# Side-chain requirements for a nanobody against phosphoenolpyruvate guanylyltransferase

A surface that mixes hydrocarbon with charge poses a chemical problem: a binder must exclude water from the nonpolar groups without stranding the charged ones. The site considered here on phosphoenolpyruvate guanylyltransferase is such a surface, with leucine, methionine and alanine lying among acidic residues and arginines on helices and loops. All structures and effects described come from computational prediction, not measurement, and real binding may differ.

Target sequence: MRTVAVLPVKRFGAAKQRLNDDLSDGTRRALAEAMVTDVLIALRRTRGVDEVLVVSGEHAAVALAAGYDAAAVIDDPTDAGHSAAALRGIEAALERGATRVVLVPGDCPALDPVELDALLARAGTGPGVLVVPDRHGDGTNALVLTPPDVMAPAFGPGSRARHEELAREAGAECEAVEVRTLGLDVDTLDDLEALREALDRLRGGASHTRGLLARVSRR

Starting nanobody (VHH): EVQLVESGGGVVQPGRSLRLSCAASGFTFEYIYTHWVRQAPGKGLEWIGYIVGDGYTRYNPSLKSLVTISRDDSTNTLYLQMNSLRAEDTAIYYCAKSVGGEGGGSRVEYFEYWGKGTLVTVSS

This is the structural model for those sequences.
Amino acid sequence: MRTVAVLPVKRFGAAKQRLNDDLSDGTRRALAEAMVTDVLIALRRTRGVDEVLVVSGEHAAVALAAGYDAAAVIDDPTDAGHSAAALRGIEAALERGATRVVLVPGDCPALDPVELDALLARAGTGPGVLVVPDRHGDGTNALVLTPPDVMAPAFGPGSRARHEELAREAGAECEAVEVRTLGLDVDTLDDLEALREALDRLRGGASHTRGLLARVSRR
Amino acid sequence: EVQLVESGGGVVQPGRSLRLSCAASGFTFEYIYTHWVRQAPGKGLEWIGYIVGDGYTRYNPSLKSLVTISRDDSTNTLYLQMNSLRAEDTAIYYCAKSVGGEGGGSRVEYFEYWGKGTLVTVSS
């Protein structure tokens, strides 16, 4: 079993637009970059992940991947959205001999490597999909796909049910698995506060995001 | 209604090239795997390759150097370009639609929709 983590990274300048009224453009970019950095660190520390692929057209994401020496960068010149970037990563993972992929969001900086390893341990060897819901239960924050092309990802509103249906249509086993630290995605100010509270209870991890949040809250 | 209609088959001499078409209706190509599959006389189904997403292709390794899959999204049409044809390439060629690729639950037995096929005969 060879597991590749696929991390789509949106251009940092366009990131987290729902925070426009609450944070400056520079702060939003720095937050997005800090969160991706912390996710990369967590993925490197995940024992069940054999390789990390960052899918991005963003120059700064290329530099981050190189700095952490555990990630290859897959170019995404079309920037056609999260699902398209994830699919590009799936195809690259197949070329690299992956038998399983985990699609991981760049905005869950509290991701715990131990929780991710536990998730991966639930995956069988036959055709299967693990769906990790978002905090609200109706979206999808992560997918474990066995084999990597068992289905194409279709993220977005209502995507938990959509992924479950696609898995059924593919003849794959499907399970929804709640993973606490993969439910701490950041899109709104409320999400940021939820993250801040969760980070107060966590020991270690998310060091870049913690540092940024400390600076933002003093303002 | 989903429909897939292959065309472009016929008799062709060994060593020549042939392009098959598959006219698709009832769906768009975004995030859908579309495949070419063939069946030689008296043989089982042989997966040729797929195209998905922004045009990403994957091929049966034994056929990779002989075939190219492409599509035209404006006409909702898939193509199979075959080069250096040989007698063993004589087969009925099908296009098919599936949720996933060749490896998982998207094996040919799980393909949702198939065309009726187009016959290619490679004969001198």

Residues are numbered sequentially along each chain, not by an antibody scheme. Each candidate is made from, and compared with, the best design so far, called the template.

## V99T

With V99T in CDR3, computed binding goes down sharply. The template's Val99 rests against the target's Leu166, Glu169 and Ala170, whereas the candidate cannot be placed reliably. Threonine has nearly the shape of valine but exchanges a methyl for a hydroxyl, which suggests that polarity is costly here.

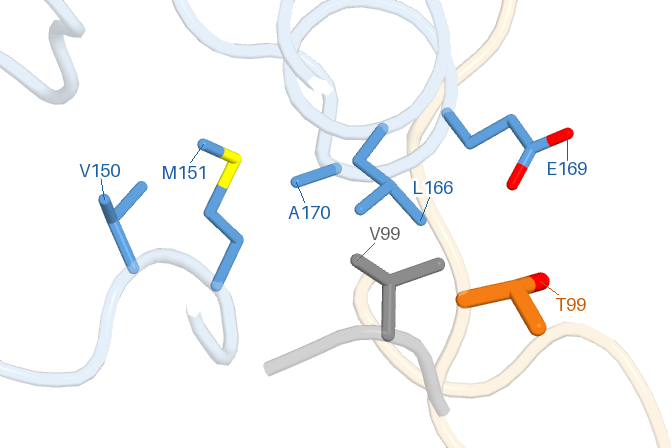
V99T laid onto the template's pose near target Met151, Leu166, Glu169 and Ala170, with the old side chain gray, the new one orange and target residues blue. Only one of the repeated predictions is pictured each time, with dashes for its possible hydrogen bonds; the text follows the consensus of the predictions, so the two can differ.

## I32Y

Predicted affinity rises with I32Y in CDR1, and this candidate becomes the template. Ile32 has no consistent partner, but Tyr32 lies against the target's Leu166 and Glu169 and hydrogen-bonds to the latter. Its longer reach and hydroxyl plausibly serve both a nonpolar and an acidic neighbour.

The pose also shifts. Binder Tyr31 exchanges target Ala84 for Ala154 and Arg162, binder Tyr56 gains target Leu87, and binder Tyr33 and Tyr50 lose target Asp149, so the benefit may not be wholly local.

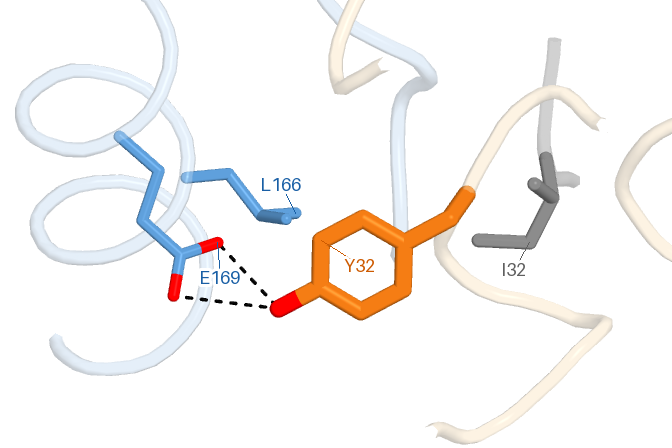
I32Y with target Leu166 and Glu169.

## E102G

The CDR3 substitution E102G gives a predicted gain and is carried forward. Glu102 makes a backbone hydrogen bond to the target's Asp149, which Gly102 only grazes, and binder Tyr56 loses target Leu87. Since contacts are lost, the likely benefit is the removal of a negative charge from beside an aspartate.

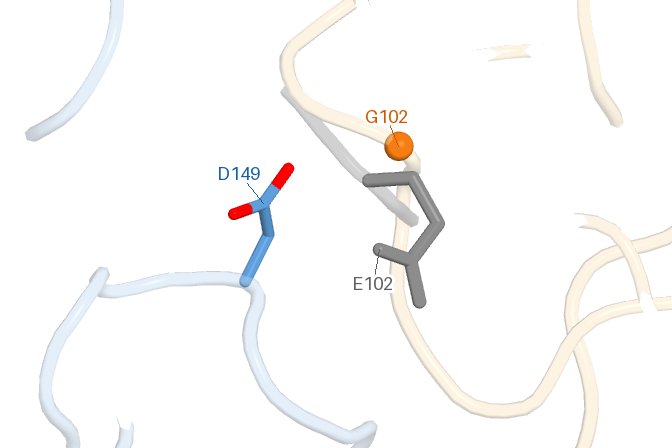
E102G with target Asp149.

## Y33M and G100Y

Together, Y33M in CDR1 and G100Y in CDR3 produce a large predicted loss. In the template, Tyr33 covers the target's Ala152, while Gly100 skims its Asp149, Val150 and Met151. No dependable pose emerges for the candidate. A ring may not fit where glycine approaches this loop, or methionine may replace Tyr33 poorly, and the two effects cannot be separated.

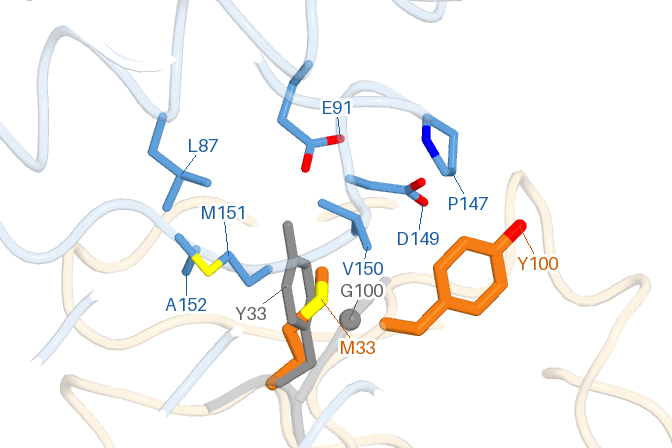
Y33M and G100Y laid onto the template's pose, with target residues including Asp149, Val150, Met151 and Ala152.

## G55S

The candidate bearing G55S in CDR2 is inferior by the score. Neither residue holds a contact with the target, so the interface offers no explanation. Glycine may permit a loop conformation that serine adopts less easily.

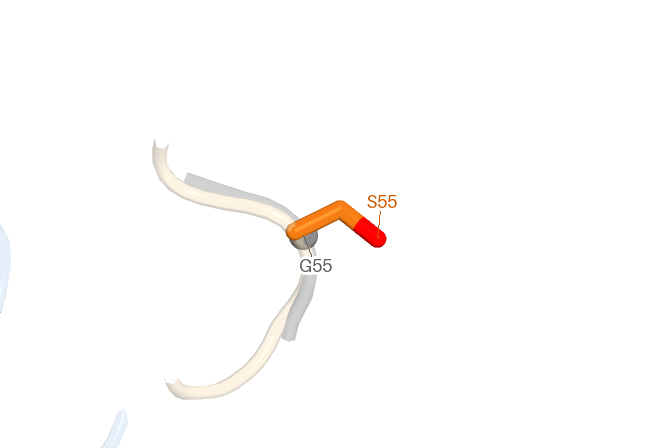
G55S, with no target residue near enough to be drawn.

## E112Q

Computed binding goes up with E112Q in CDR3, which joins the template. Glu112 only brushes the target's Glu169, whereas Gln112 hydrogen-bonds to that residue's backbone. An amide in place of a carboxylate removes a like charge and supplies a donor at almost constant size, and both changes probably help.

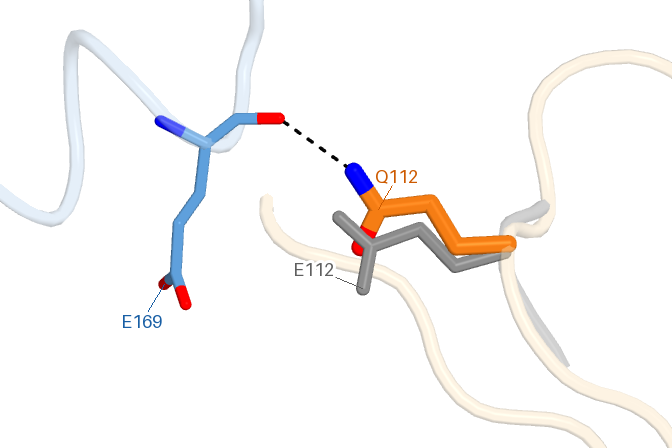
E112Q with target Glu169.

## D54K and R58K

The CDR2 pair D54K and R58K is superior by the score, and both are retained. Asp54 hydrogen-bonds to the target's Thr78, contacts its Ala80 and Ala84 and forms a salt bridge with its Arg88. Lys54 keeps only a faint contact with Ala80. Lys58 preserves the salt bridge that Arg58 makes with target Glu91, and binder Tyr56 regains target Leu87. The contacts do not readily explain a gain when so much is surrendered, and neither substitution can be credited alone.

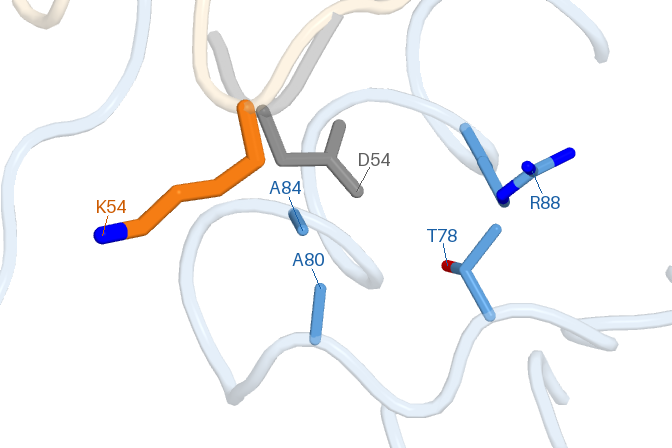
D54K with target Thr78, Ala80, Ala84 and Arg88.

## G53F

G53F in CDR2 leaves predicted affinity about level, and the template stands. Gly53 has no stable contact, while Phe53 meets the target's Ser83, Ala84, Leu87, Ala152 and Pro153, and binder Lys58 adds packing against target Glu91. The model has room for a ring, but the added contact brings no net benefit, perhaps because replacing glycine carries a conformational cost.

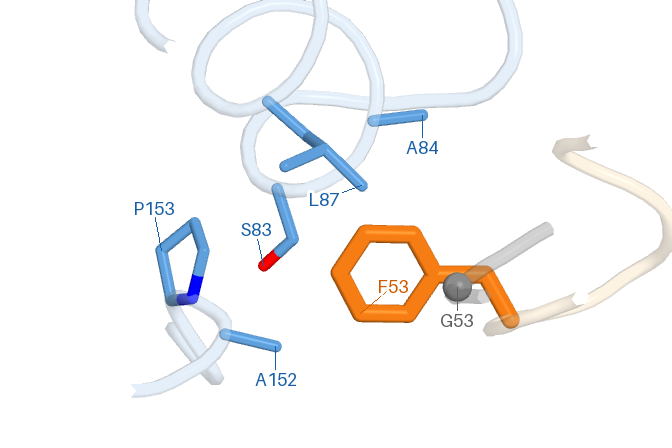
G53F with target Ser83, Ala84, Leu87, Ala152 and Pro153.

## Y56F

Computed binding is essentially unchanged by Y56F in CDR2, which is not adopted. Tyr56 lies across the target's Leu87, Arg88 and Glu91, and Phe56 retains Arg88 and Glu91. The hydroxyl therefore appears dispensable, with the ring supplying the useful contact.

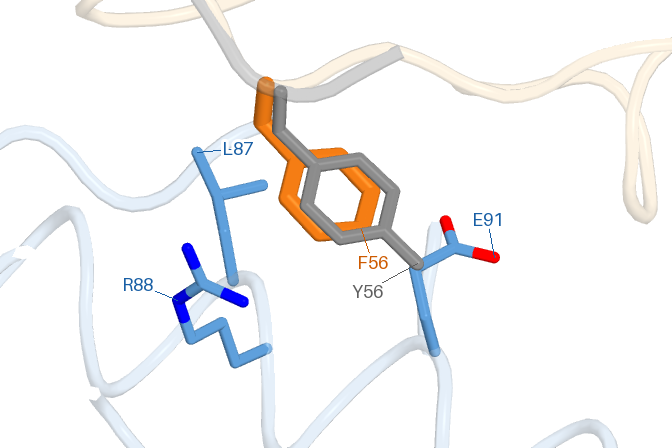
Y56F with target Leu87, Arg88 and Glu91.

## V99Y

Predicted affinity falls steeply with V99Y. In the current template Val99 sits among the target's Met151, Leu166, Glu169 and Ala170, but Tyr99 reaches only Glu169 and Ala170. Binder Gln112 also loses its hydrogen bond, although binder Lys58 gains packing against target Glu91. The ring seems too large to settle against the methionine and leucine.

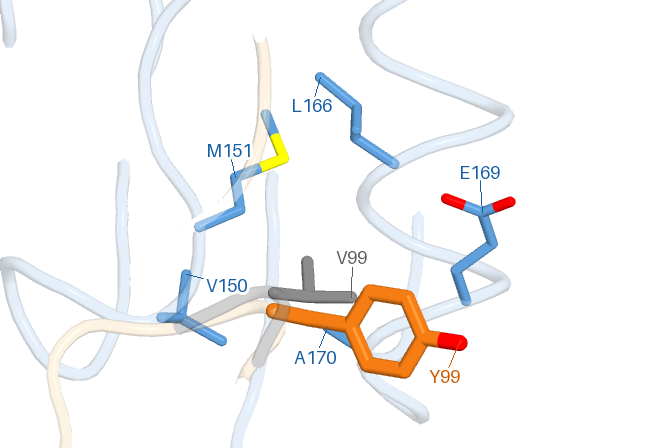
V99Y with target Val150, Met151, Leu166, Glu169 and Ala170.

## V99S

V99S results in a predicted loss. Of valine's partners on the target, Ser99 keeps only Ala170. Taken with threonine and tyrosine, this points to a need for a compact, nonpolar side chain. The contacts do not show why serine costs less than threonine.

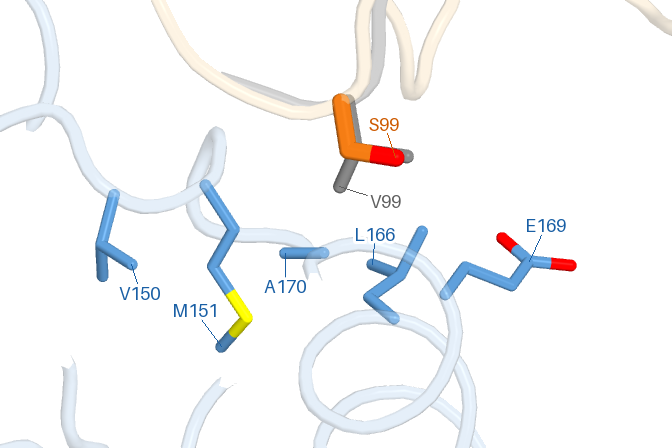
V99S with target Val150, Met151, Leu166, Glu169 and Ala170.

## V52D

The CDR2 candidate V52D is far inferior by the score. Val52 rests on the target's Leu87, and with aspartate the model finds no trustworthy arrangement. The probable cause is the cost of stripping water from a carboxylate beside a leucine that cannot compensate it.

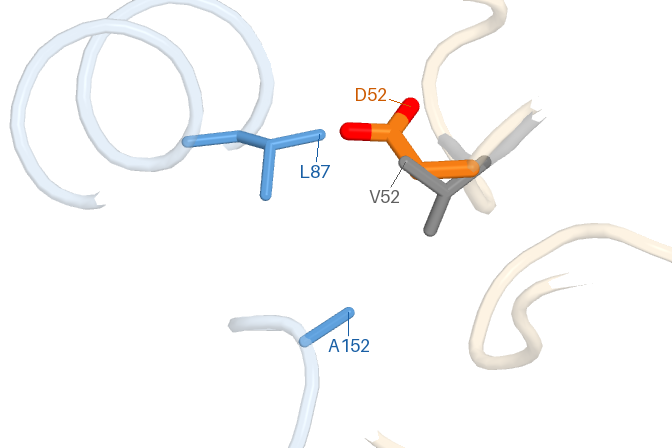
V52D laid onto the template's pose, with target Leu87 and Ala152.

## Y32F and G100E

When Y32F is combined with G100E, computed binding drops greatly. The pose becomes uncertain, leaving only the template's contacts as a guide. Phe32 lacks the hydroxyl with which Tyr32 can bond to target Glu169, and Glu100 would add bulk and negative charge where Gly100 approaches target Asp149. Either or both could be responsible.

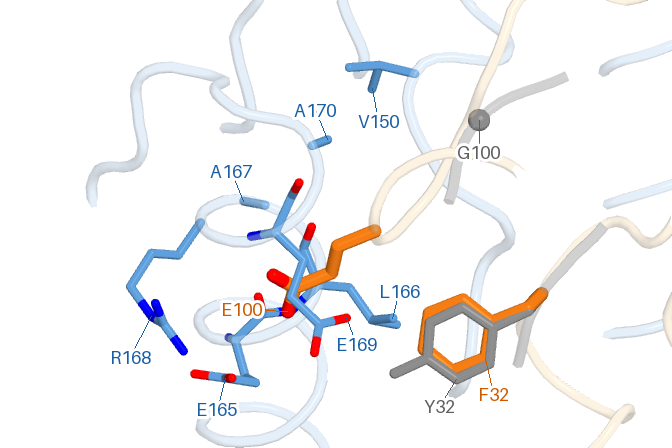
Y32F and G100E laid onto the template's pose, with target residues including Val150, Leu166 and Glu169.

## Y32N

With Y32N, predicted affinity falls. Asn32 keeps neither tyrosine's packing against the target's Leu166 and Glu169 nor its hydrogen bond. As with isoleucine, the side chain is probably too short to reach this helix, whatever its capacity for hydrogen bonding.

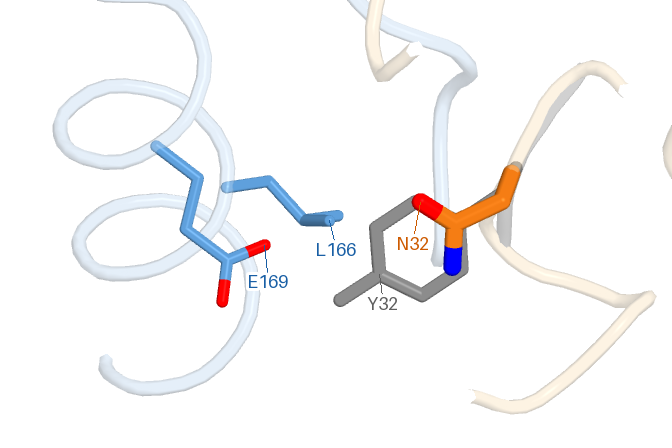
Y32N with target Leu166 and Glu169.

## Y56V and G101Y

Pairing Y56V with G101Y in CDR3 brings a large predicted loss. Val56 keeps the target's Leu87 and Glu91 but loses its Arg88. Gly101 bonds backbone to backbone with target Asp149, while Tyr101 still bonds to that residue through its own backbone and also touches target Pro147.

The pose shifts, giving hydrogen bonds from binder Thr28 to target Glu169 and from binder Tyr31 to target Ala152. In exchange, the binder's Tyr31, Tyr33 and Lys58 lose their respective interactions with the target's Arg162, Ala152 and Glu91. The new bonds apparently fail to compensate, and the loss cannot be assigned to either substitution.

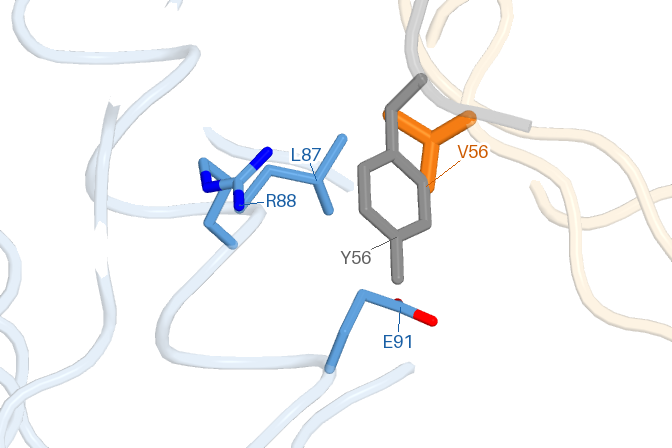
Y56V with target Leu87, Arg88 and Glu91.

## The design with I32Y, D54K, R58K, E102G and E112Q

The best design overall carries these five substitutions. Its predicted affinity is far above that of the start, and its interface is modelled with confidence.

Final sequence: EVQLVESGGGVVQPGRSLRLSCAASGFTFEYYYTHWVRQAPGKGLEWIGYIVGKGYTKYNPSLKSLVTISRDDSTNTLYLQMNSLRAEDTAIYYCAKSVGGGGGGSRVEYFQYWGKGTLVTVSS

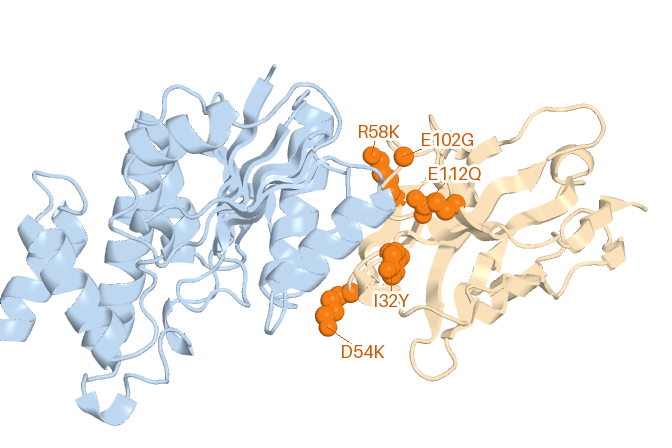
The whole final complex, with the target pale blue, the binder pale orange and side chains that differ from the start as orange spheres.

## What the target asks of a binder

The predictions favor compact nonpolar side chains against the target's exposed hydrocarbon: binder Val99 at Met151 and Leu166, and binder Val52 at Leu87. Aromatic residues surround them. Binder Tyr32 reaches target Leu166 and Glu169, and either tyrosine or phenylalanine serves at position 56. Binder Tyr31 and Tyr33 add packing, while Tyr50 and Lys58 engage target Glu91, although none of these four is tested alone.

Near the target's Asp149 and Glu169, the predictions favor neutral groups, namely glycine at binder position 102, backbone hydrogen bonds from Gly101 and Gly103, and the amide of Gln112. They also favor keeping Gly55 and, less certainly, Gly100 and Gly101. They disfavor acids beside these target acids, polarity or bulk at 99, a carboxylate at 52 and shorter side chains at 32. Extra contact alone, as at 53, need not improve computed binding.